Mutating a nanobody against an actinomycete response regulator

The starting design was a 122-residue nanobody, modelled against a helix-and-loop surface on part of an actinomycete response regulator, from the family that pairs a CheY-like receiver domain with a winged-helix DNA-binding domain. Every structure and outcome here was computed, and none was measured.

Target sequence: MHVLGELRVDTAARRVLLAGTEVVLTAKEFAVLEQLVVRAGEVVSKAEILEHVWDFAYEGDLDIVEVYVSALRRKLGAGLIGTVRGAGYRLERPEAAR

Starting nanobody: QVQLQESGGGLVQAGGSLRLSCAASGNLDYVFAMGWYRQAPGKEREFVAGIYSSGLIQYADSVKGRFTISRDNAKNTVYLQMNSLKPEDTAVYYCAVIRFASAGSTRLITYWGQGTQVTVSS

Co-folded model of the target and the binder:
Amino acid sequence: MHVLGELRVDTAARRVLLAGTEVVLTAKEFAVLEQLVVRAGEVVSKAEILEHVWDFAYEGDLDIVEVYVSALRRKLGAGLIGTVRGAGYRLERPEAAR
Amino acid sequence: QVQLQESGGGLVQAGGSLRLSCAASGNLDYVFAMGWYRQAPGKEREFVAGIYSSGLIQYADSVKGRFTISRDNAKNTVYLQMNSLKPEDTAVYYCAVIRFASAGSTRLITYWGQGTQVTVSS
């Protein structure tokens, strides 16, 4: 179970809750989110996401990852996933309570 | 343009070992990954093992613990050490190289070898 503010990601059950309400993700959407959640606060490149989520001999464009990140932002909130231009994506950690 | 030449296949008894090689030549700029697939008669081509330029290595469940993939960057060659071979490992083994289409491109292109036969007798 990974917790980030109101987001709860259960990797064993493959379920996502936002503010207590389950959000339905496709298998690939969940797999992309999982890569960001296990490395929360770190920059994860498009290539790294593709390596873990897509088949080895994927024939297509690496920018397919952008489609799934866009879907995650739409479903979970625009501010959840930051873009680090030229490097990849980062799941933003909430600041610690003061 | 990438050319791939597999070698090392052959006939071996169950429990035996083989080492496959795949020498890559041509335009090897921006290689993303190199790996192996196999195809038994009447079956679809299936993933066996792969190594990404990042260093990440993946194996099909059916070969984990028996097969080891490695790469010699100086020779642009990928290897598959196959130990504890079983009759169900009998197949044509294909090398694959995945690269970006050009500098700055995000498009991935896969090149395939001609294949090398591995036959495991009981």
């Amino acid at each position: 179970m990974h917790v980030l503010g109101e987001l709860r990601v259960d990797t064993a059950a493959r379920r996502v809750l936002l503010a207590g309400t389950e959000v339905v993700l496709t298998a690939k959407e969940f797999a992309v989110l999982e890569q960001l959640v296990v490395r929360a606060g770190e920059v994860v490149s498009k290539a790294e996401i593709l390596e873990h989520v897509w088949d080895f001999a994927y024939e297509g464009d690496l920018d397919i990852v952008e489609v799934y990140v866009s879907a995650l932002r739409r479903k979970l909130g625009a501010g959840l996933i930051g873009t680090v231009r030229g490097a990849g994506y980062r799941l933003e950690r909430p600041e610690a309570a003061r | 343009q990438v050319q791939l030449q597999e070698s090392g296949g052959g006939l071996v008894q169950a429990g035996g070992s083989l080492r496959l090689s795949c020498a890559a030549s041509g335009n090897l700029d921006y290689v993303f990954a190199m790996g192996w697939y196999r195809q038994a008669p009447g079956k679809e081509r299936e993933f066996v093992a792969g190594i990404y330029s990042s260093g990440l290595i993946q194996y099909a469940d059916s070969v984990k613990g028996r097969f080891t993939i490695s790469r010699d960057n100086a020779k642009n060659t990928v290897y598959l050490q196959m130990n504890s071979l079983k009759p169900e490992d009998t197949a044509v083994y294909y090398c694959a190289v995945i690269r970006f289409a050009s500098a700055g491109s995000t498009r991935l292109i896969t090149y395939w070898g001609q294949g090398t036969q591995v036959t495991v007798s009981s």

Numbering runs sequentially along each chain, with no antibody scheme. The nanobody gathered Ala33, Tyr37, Phe47, Tyr52 and Ile98 around the target's Phe56, which lay in a loop. Phe32 in CDR1 and several CDR2 residues met the target helix carrying Glu51, while CDR3 ran along the target's Glu59 to Asp63, making backbone hydrogen bonds. Each step mutated the nanobody, starting from the best design so far.

Step 1. Phe32Leu was predicted to diminish binding sharply. The CDR1 phenylalanine had rested against the target's Ala47, Leu50 and Glu51, and with leucine the complex could not be placed reliably. Leucine is also hydrophobic, so the ring's size and flat face probably mattered. The starting design stayed.

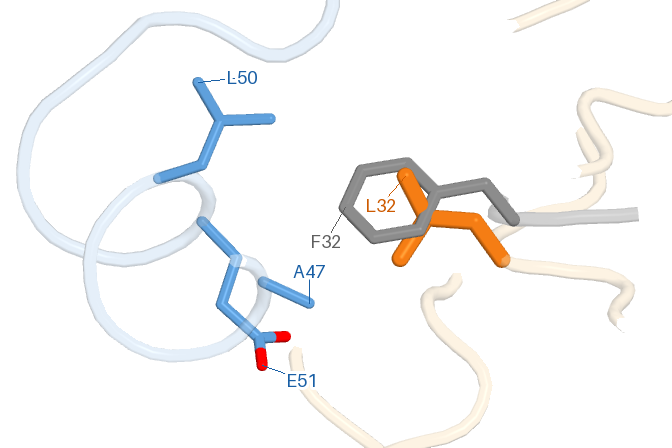
Phe32Leu beside target Ala47, Leu50 and Glu51, with the old side chain gray, the new one orange and target residues blue. Dashes in these pictures mark polar contacts in a single prediction; some don't hold up in repeat predictions, and the text doesn't count them.

Step 2. Ser54Arg/Gln58Lys/Phe100Val/Leu108Val scored far below the starting design. In CDR2, Arg54 traded a hydrogen bond to the target's Glu51 for a salt bridge with Glu48, and Lys58 kept the bond to the Glu51 backbone. In CDR3, Val100 lost hold of the target's Leu62, although Val108 now touched it and still bonded to Gly60. Losing the ring may have hurt, but the four mutations could not be separated, and all were dropped.

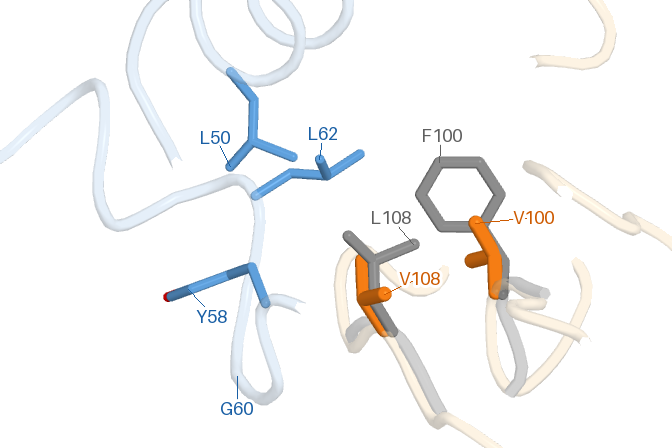
Leu108Val and Phe100Val with target Leu50, Tyr58, Gly60 and Leu62.

Step 3. With Tyr52Leu, the modelled interaction got weaker. Leucine still lay against the target's Glu51 and Phe56, but had no hydroxyl to continue the tyrosine's hydrogen bond to the Glu51 backbone. The nanobody shifted: its Tyr37 moved its bond from the target's Ala57 backbone to that of Phe56, and its Phe32 reached Trp54. Tyrosine, which apparently helped fix the orientation, was retained.

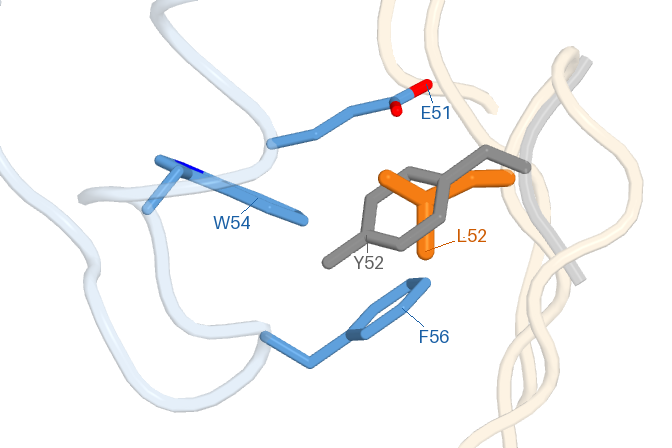
Tyr52Leu with target Glu51, Trp54 and Phe56.

Step 4. Tyr52Glu was predicted to be severely damaging, and it left no dependable model of the complex. It removed the ring that had met the target's Phe56 and brought a negative charge to a site beside the target's Glu51. Lost packing and repulsion together could explain why it fared worse than leucine.

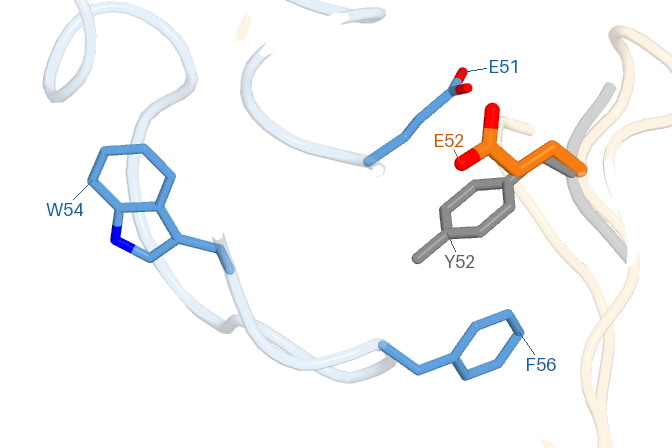
Tyr52Glu, overlaid on the earlier design's pose, with target Glu51, Trp54 and Phe56.

Step 5. Phe32His/Thr110Tyr was far inferior by the score, and its binding position was uncertain. Histidine offered a more polar ring where phenylalanine had covered the target's Ala47 and Leu50. Tyrosine added bulk at a CDR3 position that had made a backbone hydrogen bond with the target's Glu59. Either could have been responsible, and neither was kept.

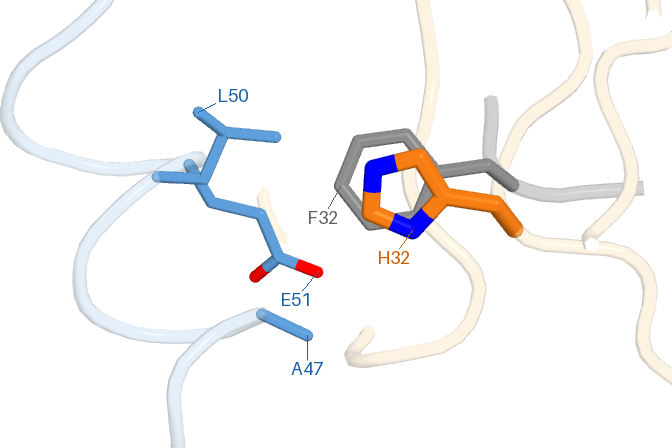
Phe32His with target Ala47, Leu50 and Glu51.

Step 6. Tyr52Phe/Ile98Val/Thr106Ser/Thr110Asp scored far below the starting design, with no trustworthy pose. Three mutations were small trims, removing the hydroxyl that had bonded to the target's Glu51, a carbon from the residue beside Phe56, and a methyl from the one beside Leu62. The fourth put an acid near the target's Glu59. The missing hydroxyl and the added charge were plausible, unproven causes.

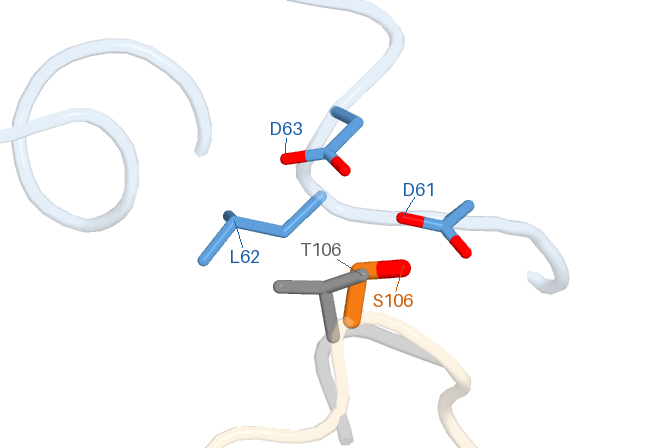
Thr106Ser, overlaid on the earlier design's pose, with target Asp61, Leu62 and Asp63.

Step 7. Tyr30Arg/Leu56Ile/Thr106Ser/Arg107Lys was predicted to diminish binding. Position 30 had no lasting contact before or after, Ile56 still leaned on the target's Glu51 and His52, and Lys107 only brushed Gly60 and Asp61, as arginine had. Ser106 kept its hydrogen bonds and replaced packing against the target's Asp63 with another. These contacts did not account for the decline, and the starting design remained the best so far.

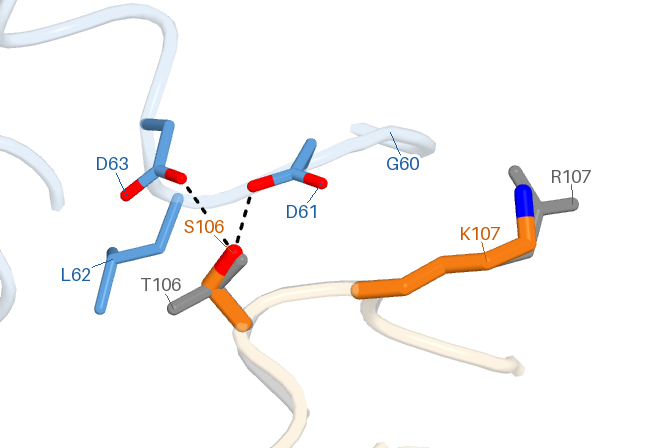
Thr106Ser and Arg107Lys along target Gly60, Asp61, Leu62 and Asp63.

Step 8. Gly35Tyr/Gly50Asp/Tyr52Ser/Ile98Val made the modelled interaction much weaker and left the pose unresolved. All four positions bordered the target's Phe56, the two glycines only just grazing it. Glycine has no side chain, so these two may have left room for the target's ring. The variant added bulk and charge there while also removing the Tyr52 ring.

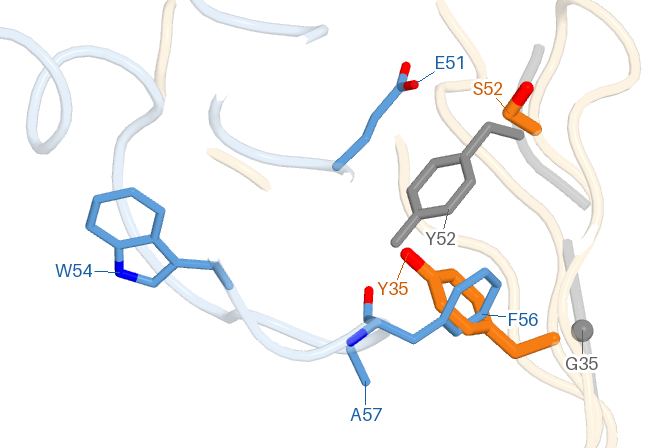
Tyr52Ser and Gly35Tyr, overlaid on the earlier design's pose, with target Glu51, Trp54, Phe56 and Ala57.

Step 9. Gly35Thr/Thr106Pro was predicted to be very damaging, and no convincing complex emerged. Threonine put a branched side chain next to the target's Phe56. Proline, which has neither a hydroxyl nor a backbone NH, replaced a residue that had hydrogen-bonded to the target's Asp61 and paired with the Leu62 backbone. Crowding or lost bonding could each have sufficed.

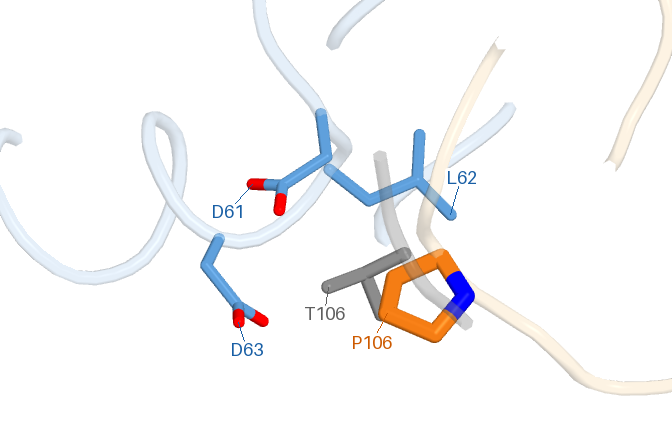
Thr106Pro with target Asp61, Leu62 and Asp63.

Step 10. Gly35Asp scored far below the starting design and gave no reliable pose. This time the CDR1 glycine at the edge of the target's Phe56 was mutated alone. Burying a charge beside that ring would be costly, and the poor results with tyrosine and threonine, though made in combination, suggested that space was also short. Gly35 stayed.

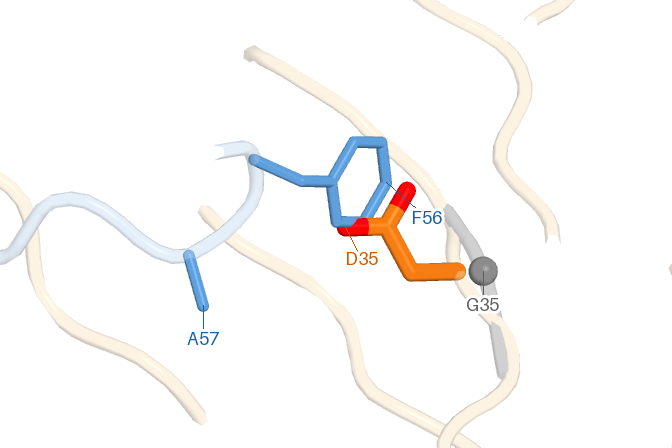
Gly35Asp, overlaid on the earlier design's pose, with target Phe56 and Ala57.

Step 11. Gly50His/Tyr52Phe/Arg107Met/Thr110Ser was greatly inferior by the score, and the nanobody could not be positioned with confidence. Histidine may have crowded the target's Phe56, and phenylalanine could not maintain the bond to the Glu51 backbone. The CDR3 mutations removed a positive charge near the target's Asp61 and a methyl near Glu59. No single cause could be assigned.

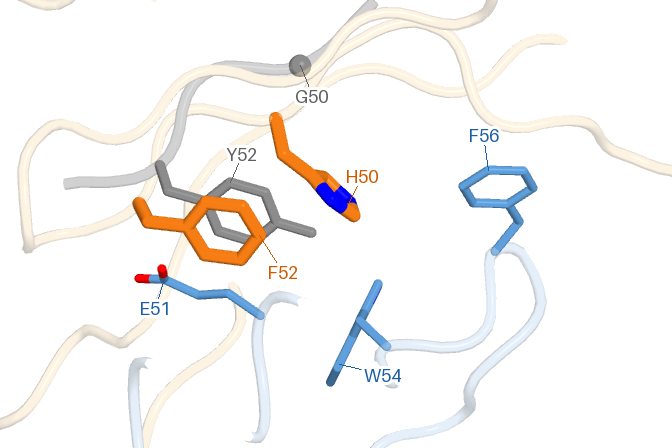
Tyr52Phe and Gly50His with target Glu51, Trp54 and Phe56.

Step 12. Leu56Tyr/Phe100Tyr was predicted to boost binding. Both tyrosines kept their predecessors' partners: the target's Glu51 and His52 for Tyr56 in CDR2, and Leu62 for Tyr100 in CDR3. Elsewhere, the nanobody's Gln58 lost its bond to the Glu51 backbone and Thr106 stopped packing against Asp63. A broader ring at 56 may have covered the helix better, but the contacts gave no clear explanation. The pair was carried forward as the best design so far.

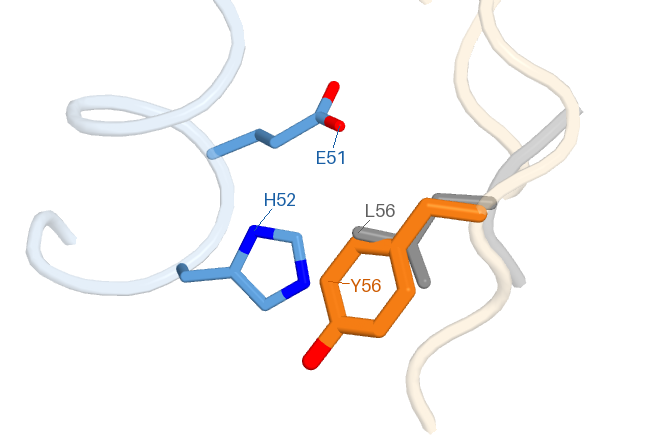
Leu56Tyr with target Glu51 and His52.

Step 13. With Tyr100Phe/Leu108Val, the modelled interaction got much weaker and the pose became uncertain. The first mutation restored a phenylalanine that had sat against the target's Leu62 in the starting design. That cast more suspicion on Val108, also present in step 2, whose branching near the main chain might strain the stretch paired with the target's Gly60. It was never tested alone, and both mutations were discarded.

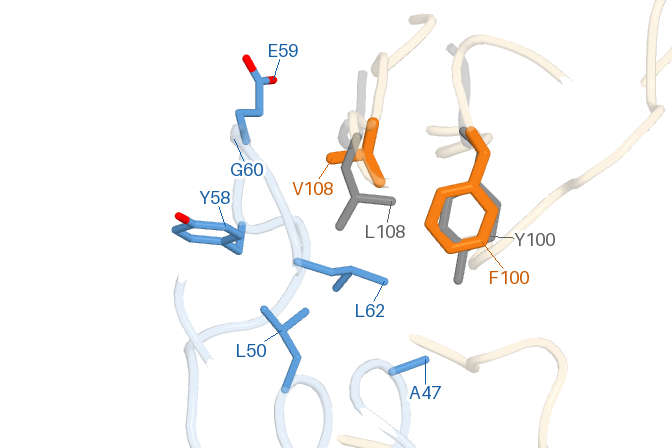
Leu108Val and Tyr100Phe with target Leu50, Tyr58, Gly60 and Leu62.

Step 14. Tyr56Ser scored below the best design so far. Where tyrosine had lain across the target's Glu51 and His52, serine scarcely reached Glu51. The nanobody's Gln58 regained its bond to the Glu51 backbone, but this did not compensate. The position seemed to reward a side chain large enough to cover the helix, and Tyr56 remained.

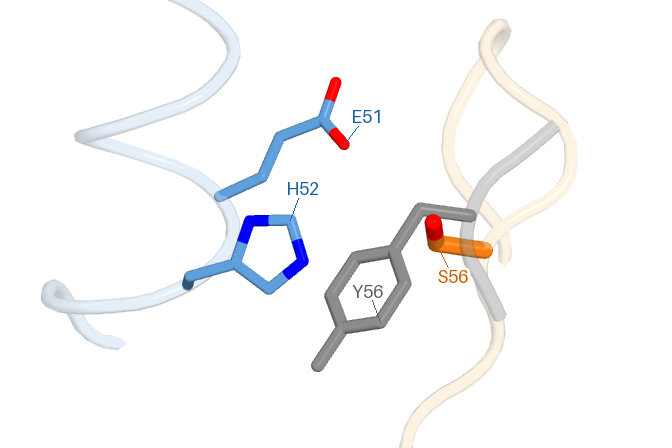
Tyr56Ser with target Glu51 and His52.

Step 15. Gly50Tyr/Thr106Leu was predicted to diminish binding greatly, and it yielded no credible pose. Tyrosine placed a large ring in the probably tight space by the target's Phe56, and leucine gave up the hydroxyl suited to the target's Asp61. Every variant that replaced Gly50 had now fared badly, though always alongside other mutations.

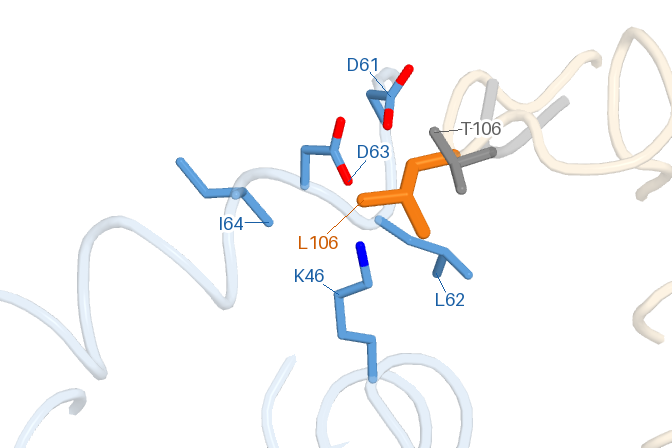
Thr106Leu, overlaid on the earlier design's pose, with target Lys46, Asp61, Leu62 and Asp63.

Step 16. Phe32Leu/Leu108Met was far inferior by the score. Met108 kept the backbone bond with the target's Gly60 and added packing against Leu50, Tyr58 and Asp61. Leu32, however, lost the phenylalanine's hold on the target's Ala47 and Leu50. Given step 1, that loss was the likelier cause, and the added contacts did not rescue the design. Neither mutation was adopted.

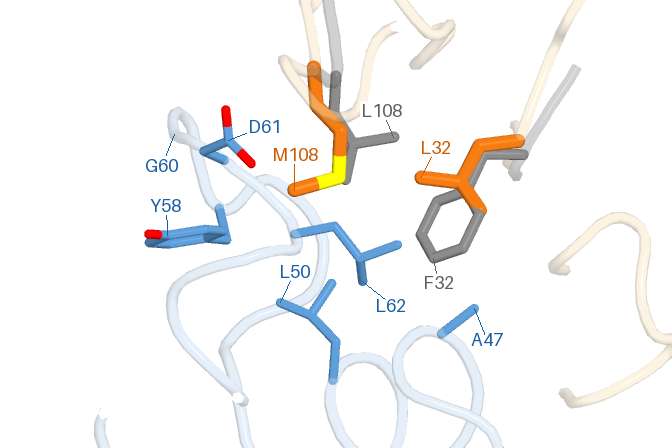
Leu108Met and Phe32Leu with target Ala47, Leu50, Tyr58 and Asp61.

Step 17. Gln58Lys was predicted to be advantageous. In the best design so far, this CDR2 glutamine had only skimmed the target's Glu51 and Phe56, whereas lysine hydrogen-bonded to the backbones of Glu51 and Trp54. Its long, positively charged side chain probably suited the carbonyl oxygens at the end of the helix. The same mutation had been part of the poor combination in step 2, so a group's result need not describe each member. Lys58 was carried forward.

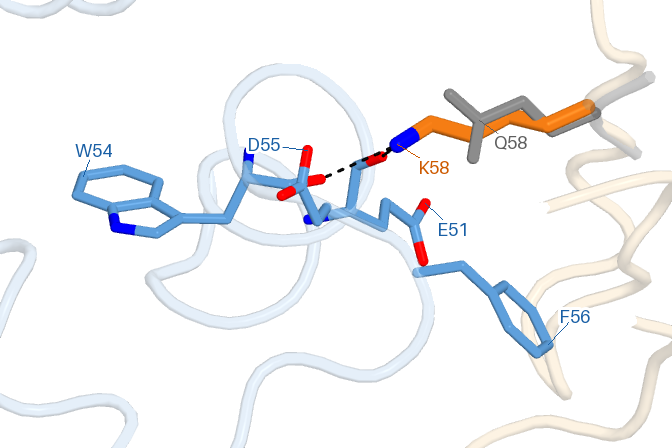
Gln58Lys with target Glu51, Trp54, Asp55 and Phe56.

Step 18. Tyr52Phe/Lys58Arg/Thr106Asp/Leu108Phe scored far below the best design so far. Arg58 preserved both of lysine's bonds, but Phe52 lost the one to the target's Glu51 backbone. Asp106 formed a salt bridge with the target's Lys46, yet gave up the bond to Asp61 and sat close to the like-charged Asp63. Phe108 packed against the target's Leu50, Asp61 and Leu62 but lost the backbone bond with Gly60. Lost bonds and repulsion seemingly outweighed the gains, and the set was dropped.

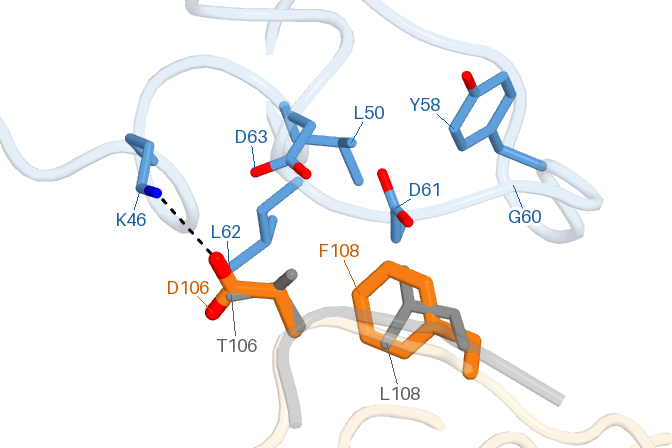
Thr106Asp and Leu108Phe with target Lys46, Leu50, Gly60, Asp61, Leu62 and Asp63.

Step 19. With Ile98Val/Arg107Lys/Ile109Asn/Thr110Val, all in CDR3, the modelled interaction got stronger. Val98 still met the target's Phe56, Lys107 settled against Gly60 where arginine had made only glancing contact, and Asn109 came just within reach of Glu59. Threonine 110 had hydrogen-bonded to the target's Glu59; valine held it through a backbone bond and packed against both it and Ala57. A closer fit along the loop was a reasonable inference, though no single mutation could take the credit. All four were kept.

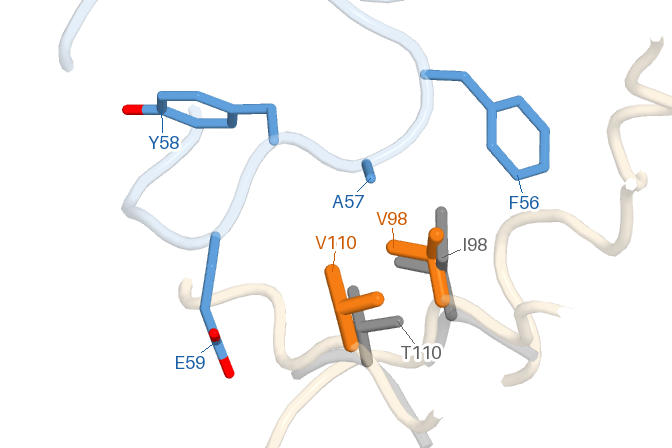
Thr110Val and Ile98Val with target Phe56, Ala57, Tyr58 and Glu59.

That design was the best overall. It carried Leu56Tyr/Gln58Lys/Ile98Val/Phe100Tyr/Arg107Lys/Ile109Asn/Thr110Val, scored far above the starting design and had a confidently predicted interface.

Final nanobody: QVQLQESGGGLVQAGGSLRLSCAASGNLDYVFAMGWYRQAPGKEREFVAGIYSSGYIKYADSVKGRFTISRDNAKNTVYLQMNSLKPEDTAVYYCAVVRYASAGSTKLNVYWGQGTQVTVSS

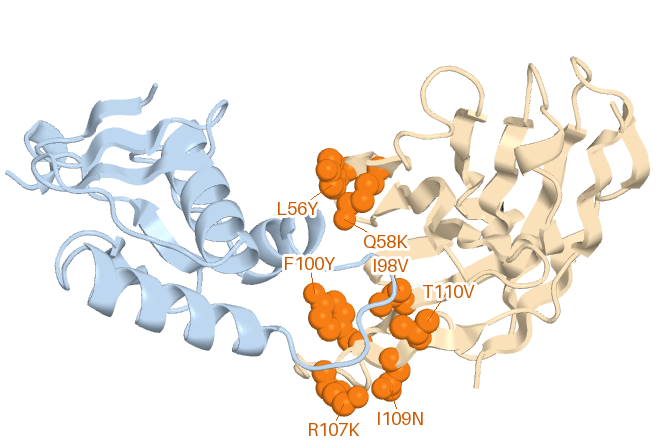
The whole final complex, with the target pale blue, the nanobody pale orange and side chains that differ from the start as orange spheres.

What did this target want from a binder? At its Phe56, the predictions favored a largely hydrophobic pocket, formed by the nanobody's Ala33, Tyr37, Phe47, Tyr52 and Val98, with Tyr37 and Trp112 also meeting the target's Ala57. They favored keeping glycine at 35 and 50, with the firmer evidence at 35.

Along the target's helix, they favored phenylalanine at 32 against Ala47 and Leu50, and tyrosine at 52, which supplied both packing and a bond to the Glu51 backbone. A large side chain such as tyrosine suited position 56 over the target's Glu51 and His52, Ser54 retained its bond to Glu51, and lysine suited 58, where it reached two backbone oxygens.

In CDR3, the favored design kept its backbone bonds to the target's Glu59, Gly60 and Leu62. It had an aromatic ring at 100, threonine at 106, leucine at 108 and a compact valine at 110, although these preferences all rested on combined mutations. Overall, the predictions argued against crowding the Phe56 pocket, removing the rings at 32 and 52, placing acids next to the target's own acidic residues, and trading established hydrogen bonds for extra packing.